Side-chain changes in an antibody against a Spirochaeta aurantia protein

The target was the uncharacterized 12.7 kDa protein in the trpE 5' region of Spirochaeta aurantia.

Target sequence: MATDASYAAFVVDQAGPRLRVRVGRMFGEYALYVDEKVVGFLCDNRTLLKPTDAGREFFENPEIGHPYPGAKDYWVADDVVEEAPRFQDLLRVTAAALPAPKPRKAKTKTPGAQP

Starting antibody Fv, numbered sequentially along its heavy (H:) and light (L:) chains: VH: EVQLVQSGAEVKKPGESLKISCKGSGYDFTKFWVAWVRQMPGKGLEWMGMIFPKESDTRYSPSFQGQVTISADKSITTAYLQWSSLKASDTAMYYCARLEVDDTFSMQYWGQGTLVTVSS VL: DIVMTQTPLSSPVTLGQPASISCRSSQSLLDFDNDDLLSWLQQRPGQPPRLLIYKASTRASGVPDRFSGSGAGTDFTLKISRVEAEDVGVYYCMQLLDLPFTFGGGTKVEIK

Backbone model:
């Protein structure tokens, strides 16, 4: 199953300009990033978000989805995506609940070197 | 004990068909991806594609899409790699491997390999 | 496709000395759980590949502690602290972030 580029563009547009949002690829699907944290997937023209305690209040009775066979459970957030301010709040609280990204690569100075 | 046992070596001529097998045991065959990896003589490893047997969800590398068929038979816990018309350039070692995507996200278990030789 | 660039192509090493193998990806391998989806495989002569390291730094079961993986994002290193005769073979990095899954070109470790 695939997600249309137009759907991915719609979801990014709904996320608004204030969050640091981007779309990347994972396992042949679109991964949705906020502040360089993967918060979910765009799969089969649906938006799947990582379940978090903070995000739970945005759903009355969340449907479970999977971005690919063998994957963990995600919440289907299609109804929330339609309401841009609500979607933006959900993204923000979801990203805040996730651990910070590991440091990628740091340049280190030689031990004992003077500034 | 998790095991992947592949069918024996094959010697074929160009234009012939071939189906090689990978039988999994010691785990729930339907709940893990089975990947196929090619190693041409003296060369590195190439991921060809994989199948999730429960749904028969099949994914191919673009380099192999339309060149091979990957399938599985759940009743005998066996995955297959199949050519309709072999070429000399298909001469290689072919490995199957089990991909786990929930915990380790890795290919820990590998078959012993099937050597396919295609020559005229 | 994610390109995996592996160096050196060949690493002749004196027995008991360290070896270091580098792998660079064309894009970040960081997944949704903040893990780098990078594996290191060993292929001894005439044998199938064997998983050494997954998620960049976690040793697979039964792998000696002289093997270690490090790095994050796009730059990864496999180190063998003291090369033994049984470590001769070809080592591959492999990314599992996106399809198609791709391997580095391999590094041959040999005793000189």
């Amino acid at each position: 199953m695939a997600t249309d580029a137009s759907y991915a563009a719609f979801v990014v547009d709904q996320a608004g300009p204030r969050l640091r949002v981007r779309v990347g690829r994972m396992f042949g699907e679109y991964a949705l990033y906020v502040d360089e944290k993967v918060v979910g997937f765009l799969c089969d023209n649906r938006t799947l978000l990582k379940p978090t305690d903070a995000g739970r209040e945005f759903f009355e009775n969340p449907e479970i989805g999977h971005p690919y066979p063998g994957a963990k459970d995600y919440w289907v957030a299609d109804d929330v995506v339609e309401e841009a301010p609500r979607f933006q709040d959900l993204l923000r609280v979801t990203a805040a609940a996730l651990p910070a990204p590991k440091p990628r690569k740091a340049k280190t100075k030689t031990p004992g070197a003077q500034p | 004990e998790v095991q992947l046992v592949q069918s024996g070596a094959e010697v074929k001529k160009p234009g012939e068909s071939l189906k090689i097998s990978c039988k999994g045991s010691g785990y729930d065959f339907t709940k893990f991806w089975v990947a196929w990896v090619r190693q041409m003589p003296g060369k590195g490893l190439e991921w060809m594609g994989m199948i999730f047997p429960k749904e028969s969800d099949t994914r191919y590398s673009p380099s192999f899409q339309g060149q091979v068929t990957i399938s599985a038979d759940k009743s005998i816990t066996t995955a297959y790699l199949q050519w309709s018309s072999l070429k000399a350039s298909d001469t290689a070692m072919y490995y199957c491997a089990r991909l786990e995507v929930d915990d380790t996200f890795s290919m820990q278990y590998w078959g012993q390999g099937t050597l396919v030789t295609v020559s005229s | 496709d994610i390109v995996m660039t592996q160096t050196p192509l060949s690493s002749p090493v004196t027995l008991g000395q360290p070896a270091s193998i580098s792998c660079r990806s064309s894009q970040s391998l960081l997944d949704f759980d903040n893990d780098d989806l990078l594996s290191w495989l060993q292929q001894r002569p005439g044998q199938p590949p064997r998983l050494l390291i997954y998620k960049a730094s976690t040793r697979a079961s039964g792998v000696p502690d002289r093997f270690s993986g490090s790095g994050a994002g796009t730059d990864f290193t496999l180190k063998i602290s003291r090369v033994e005769a049984e470590d001769v073979g070809v080592y591959y990095c492999m990314q599992l972030l996106d399809l198609p899954f791709t391997f580095g070109g391999g590094t041959k470790v040999e005793i000189k």

No experiments stand behind these structures or binding outcomes; all are predictions.

Judged against the starting antibody, the first baseline, L:L97→F conferred slightly improved predicted binding. Like the leucine, the phenylalanine in CDR-L3 lay against target M26 and shared a backbone hydrogen bond with F27 (target residues carry no prefix). Elsewhere, H:R59 gained a salt bridge to E29. The ring may have suited the methionine better, although the local contacts were unchanged. This design became the baseline.

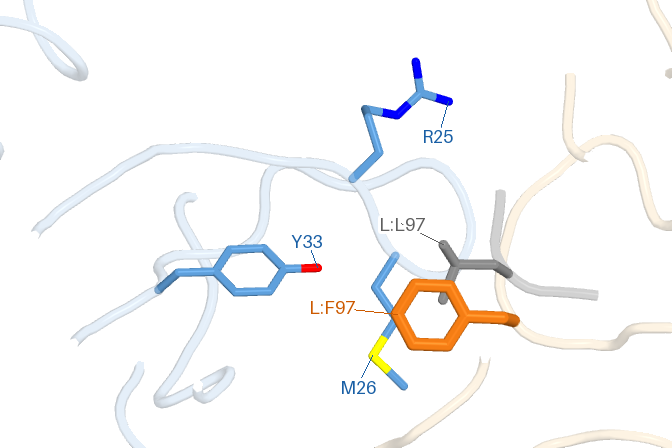
L:L97→F beside R25, M26 and Y33, with the old side chain gray, the new one orange and target residues blue. Throughout, dashed lines are the polar contacts of just the one model drawn; only those that persist from model to model count as bonds in the text.

With H:D102→Q + L:F97→I applied, predicted binding was greatly reduced. In CDR-H3, the aspartate had only grazed G70 and K72, whereas glutamine hydrogen-bonded to the G70 backbone and leaned on K72. Isoleucine kept the contacts with M26 and F27, but H:V101 lost F27, H:E55 lost P69 and the H:R59 salt bridge opened. Those losses may have outweighed the new contacts, though neither change could be singled out. The baseline stayed.

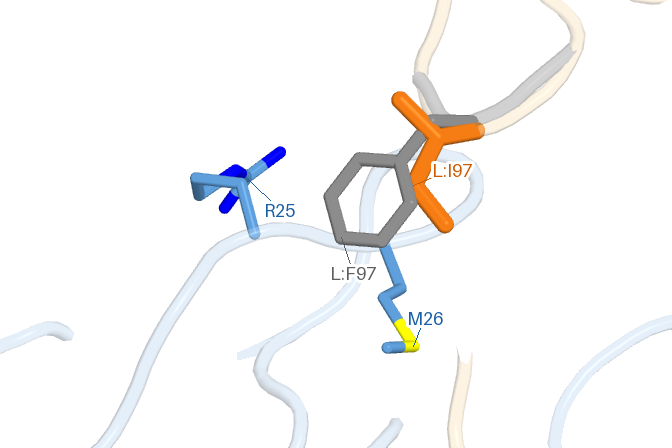
L:F97→I near target R25 and M26, with the old binder laid onto the new pose.

Modeling suggested that H:W33→S + L:L99→T, versus the baseline, loosened binding severely. The CDR-H1 tryptophan had covered F27 and P69 and hydrogen-bonded to the P69 backbone, while the CDR-L3 leucine had met F27 and G28. The design could not be placed reliably, so its contacts were unknown. Two smaller, polar side chains probably left F27 with too little nonpolar cover. Both changes were dropped.

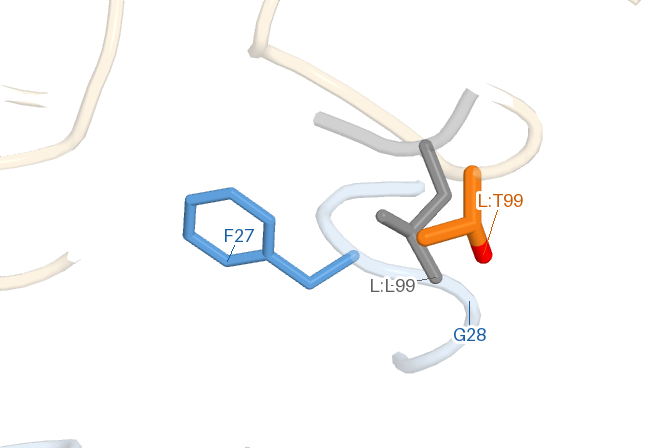
L:L99→T beside target F27 and G28.

For H:M50→S + H:D57→F, the prediction was a large impairment. Within CDR-H2, the methionine had touched F27 and the aspartate P69. No dependable arrangement of the complex emerged. Serine may have left a gap beside F27, or phenylalanine may have crowded P69, and neither was kept.

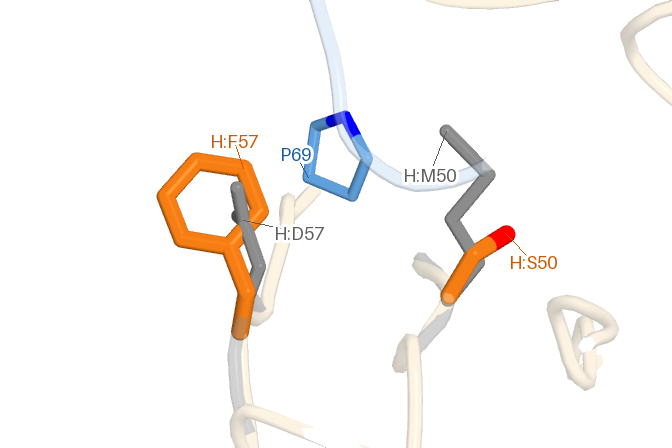
H:M50→S + H:D57→F with target P69, the old binder superposed on the new pose.

Compared with the baseline, H:F52→N + H:R59→F gave greatly diminished predicted binding. These CDR-H2 changes removed a ring that had rested on P69 and G70 and a charge that had paired with E29. Aromatic rings stack well on proline, and phenylalanine cannot form a salt bridge, so either loss could have mattered. The model was too uncertain to show new contacts, and the baseline stood.

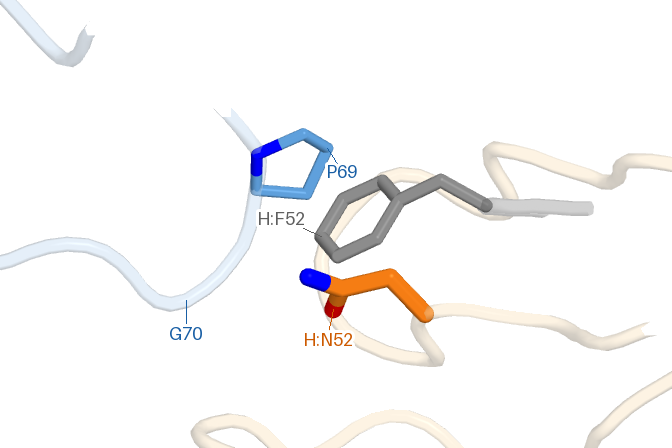
H:F52→N beside target P69 and G70.

With L:L30→M in place, binding was expected to be roughly maintained. The CDR-L1 leucine had lain against P101 and K102, while methionine only brushed V38. L:D36 lost its salt bridge to K102, and the heavy chain picked up contacts with A113 and P115 in the target's tail. Either these offset each other or the lost contacts mattered little. Leucine was retained.

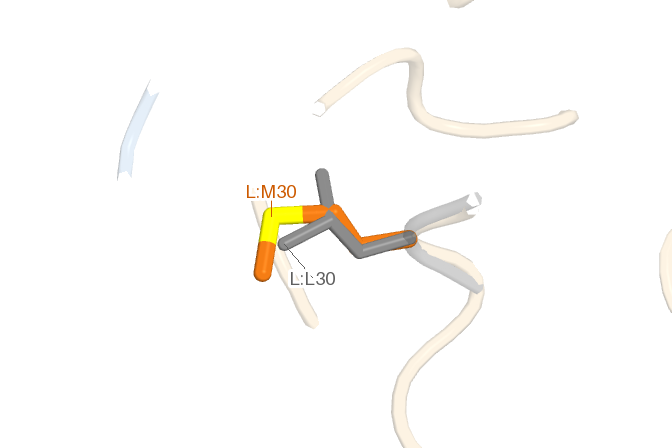
L:L30→M, with the old binder laid onto the new pose and no target residue near enough to draw.

The modeled complex suggested that H:E55→Y + H:S106→L loosened binding. Tyrosine in CDR-H2 touched P69 as glutamate had, and position H:106 in CDR-H3 had no lasting target contact with either side chain. H:D103 gained a salt bridge to K72 while L:D36 lost its own to K102. The contacts did not explain the decline, and the pair was set aside.

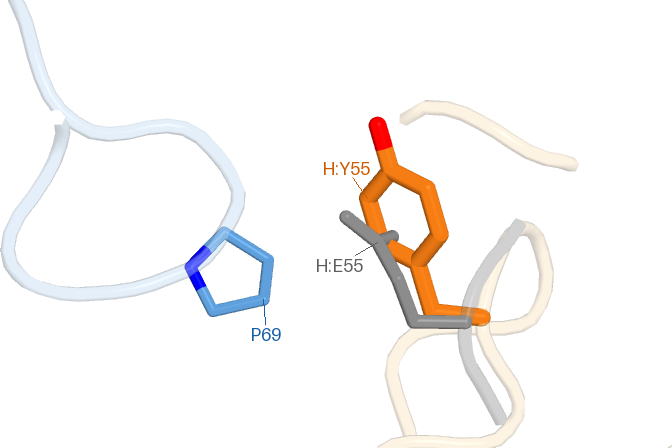
H:E55→Y beside target P69.

For H:W33→L alone, the computed verdict was a large impairment. Leucine still reached P69 but lost both F27 and the hydrogen bond to the P69 backbone. The antibody shifted, gaining contacts with Y68 while H:M50 left F27, H:E55 left P69 and H:R59 parted from E29. This single change implied that being hydrophobic was not enough here: tryptophan's broad ring and NH donor probably set the binding orientation. Tryptophan stayed.

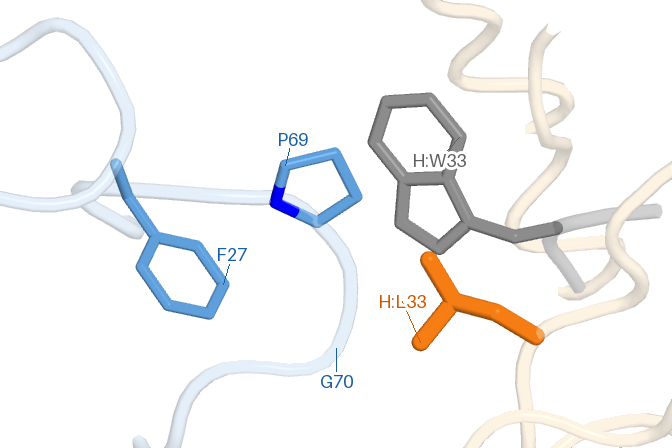
H:W33→L with target F27, P69 and G70.

Judged against the baseline, L:F32→E + L:T58→N conferred improved predicted binding. The CDR-L1 phenylalanine had sat against V38, F41, K50 and Y74. Glutamate gave up F41, kept V38 and K50, and hydrogen-bonded to Y74. An acid plausibly suited a site bordered by a lysine and a tyrosine hydroxyl. Position L:58 in CDR-L2 had no stable target contact before or after, but the changes were not tested separately. Both entered the baseline.

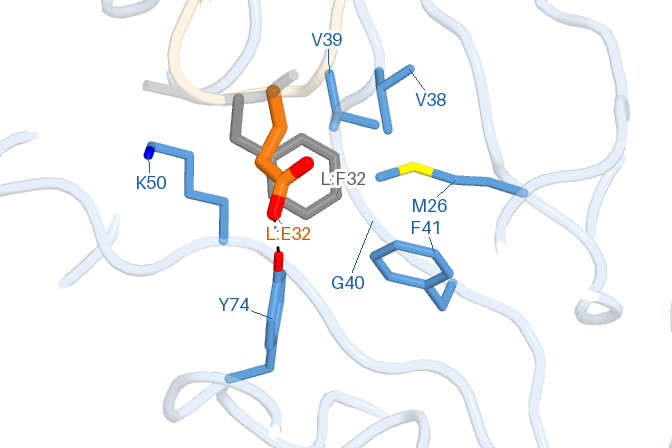
L:F32→E among target M26, V38, V39, G40, F41, K50 and Y74.

With L:L37→M applied, modeled binding was essentially maintained. The CDR-L1 leucine had scarcely reached M26, and methionine found no consistent partner, as might be expected of a peripheral position. Elsewhere, H:D103 and H:T104 met Q114 in the tail, and L:N34 no longer leaned on K102. The change was not carried forward.

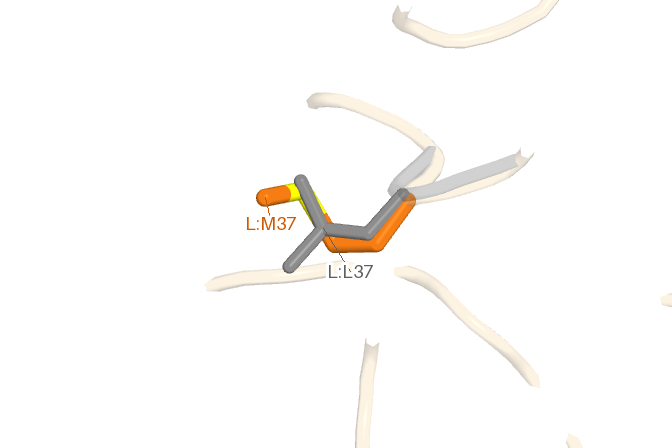
L:L37→M, with the old binder overlaid on the new pose and no target residue within drawing range.

The model indicated that H:D102→G + H:T104→H tightened binding slightly. The aspartate had skimmed G70 and K72, glycine skimmed only K72, and neither residue at H:104 engaged the target steadily. However, H:L99, in the same CDR-H3 loop, now touched F27. The pair may therefore have acted indirectly, by letting the loop settle differently. This design became the baseline.

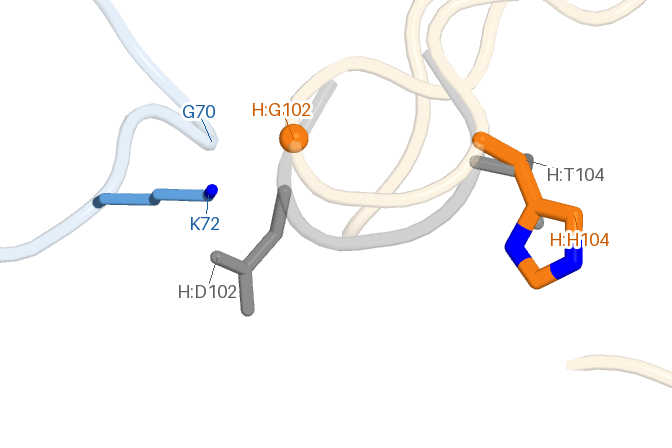
H:D102→G + H:T104→H near target G70 and K72.

H:F52→Y + L:N34→D was predicted to be a wash. Tyrosine preserved the contacts with P69 and G70, consistent with either aromatic ring serving there. In CDR-L1, aspartate traded the asparagine's contacts with P99 and the A100 backbone for P101, while staying hydrogen-bonded to K102. A few nearby contacts lapsed, including the L:D36 salt bridge. Neither change was adopted.

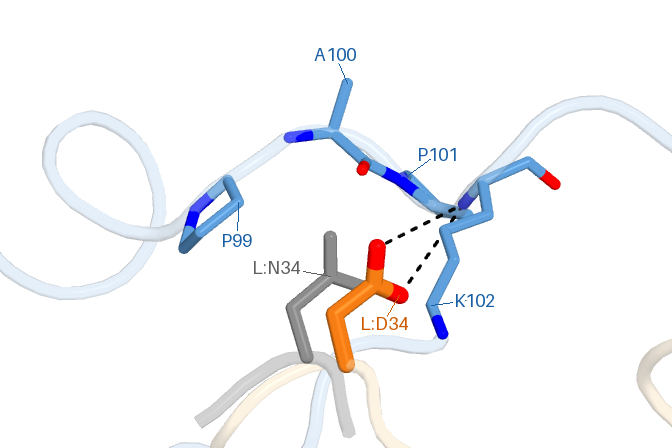
L:N34→D alongside target P99, A100, P101 and K102.

Relative to the baseline, H:F52→Y + L:E32→D conferred no appreciable change in predicted binding. Tyrosine again lay on P69 and G70. The shorter acid at L:32 kept V38 and the hydrogen bonds to K50 and Y74, and exchanged packing against those two residues for salt bridges with K50 and K72. Added salt bridges need not help, since charged groups must shed water to pair, and here L:D36 also lost K102. The baseline held.

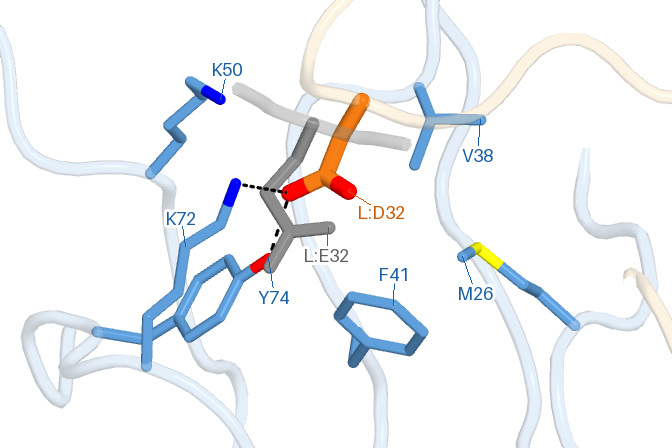
L:E32→D among target M26, V38, F41, K50, K72 and Y74.

With L:D98→Q + L:L99→I applied, predicted binding was reduced. The CDR-L3 aspartate had touched R25 and M26, formed a salt bridge with R25 and hydrogen-bonded to the backbone of F27 and G28. Glutamine met only R25, resting on it and bonding to its backbone. Isoleucine kept F27 and added a backbone hydrogen bond there but lost G28, and the antibody shifted. Losing the aspartate's network was a plausible cause, though isoleucine's different branching could have contributed. Both were discarded.

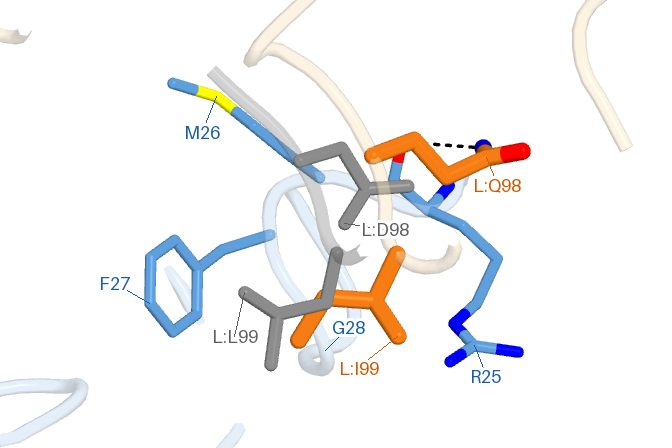
L:D98→Q + L:L99→I beside target R25, M26, F27 and G28.

The modeled complex suggested that L:D31→M + L:D33→Q loosened binding. Methionine kept the contact with M26 and gained a hydrogen bond from its backbone to K50. Glutamine touched P99 instead of forming the aspartate's salt bridges with K50 and K72. Between them, L:E32 paired with K72 but lost V38 and its backbone bond to K50. Removing two acids probably made CDR-L1 a poorer match for these lysines, and the baseline was kept.

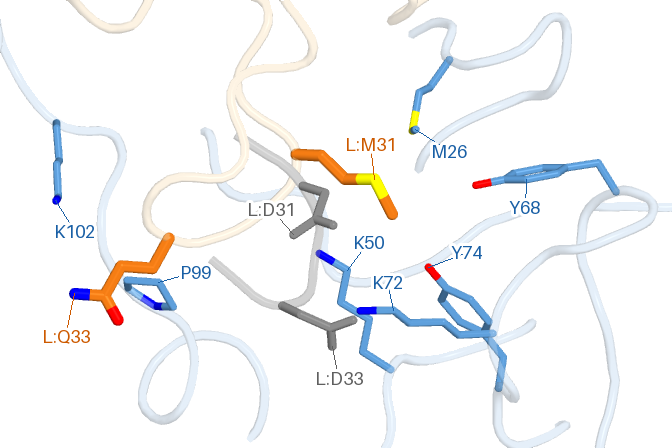
L:D31→M + L:D33→Q with target M26, K50, Y68, K72, Y74, P99 and K102.

The best design overall carried H:D102→G + H:T104→H + L:F32→E + L:T58→N + L:L97→F. Its predicted binding was far better than that of the start, and its interface was modeled with confidence.

Final sequence: VH: EVQLVQSGAEVKKPGESLKISCKGSGYDFTKFWVAWVRQMPGKGLEWMGMIFPKESDTRYSPSFQGQVTISADKSITTAYLQWSSLKASDTAMYYCARLEVGDHFSMQYWGQGTLVTVSS VL: DIVMTQTPLSSPVTLGQPASISCRSSQSLLDEDNDDLLSWLQQRPGQPPRLLIYKASNRASGVPDRFSGSGAGTDFTLKISRVEAEDVGVYYCMQLFDLPFTFGGGTKVEIK

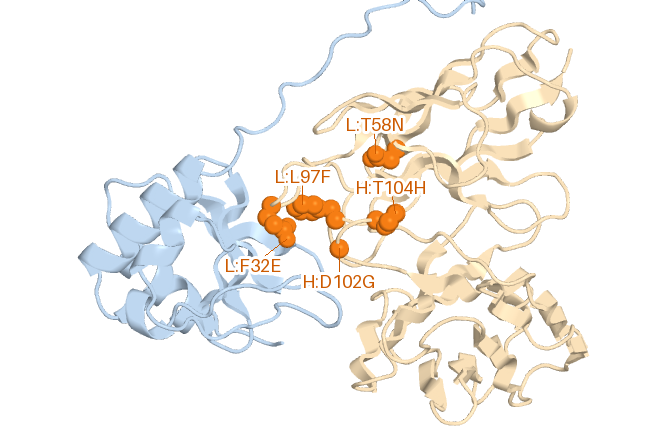
The whole final complex, with the target pale blue, the binder pale orange and side chains that differ from the start as orange spheres.

The predictions favored a binder that enclosed target F27 in large nonpolar side chains, supplied by H:W33, H:M50, H:L99, H:V101, H:F105, L:L99 and L:F101. Tryptophan at H:33, spanning F27 and P69, had the most direct support. Phenylalanine or tyrosine at H:52 served against P69 and G70, and phenylalanine had a slight edge over leucine at L:97 beside M26. Around this core, the favored designs matched the target's charges: L:D98 with R25, H:R59 with E29, and an acidic stretch from L:31 to L:33 near K50 and K72, with either acid at L:32 bonding to Y74.

Positions L:30, L:34 and L:37 tolerated the changes tried, and new contacts with the target's tail came with no predicted benefit. The models argued against shrinking H:W33 and, on the less specific evidence of paired changes, against placing small polar residues around F27, removing the ring at H:52, or neutralizing the acids that faced R25, K50 and K72.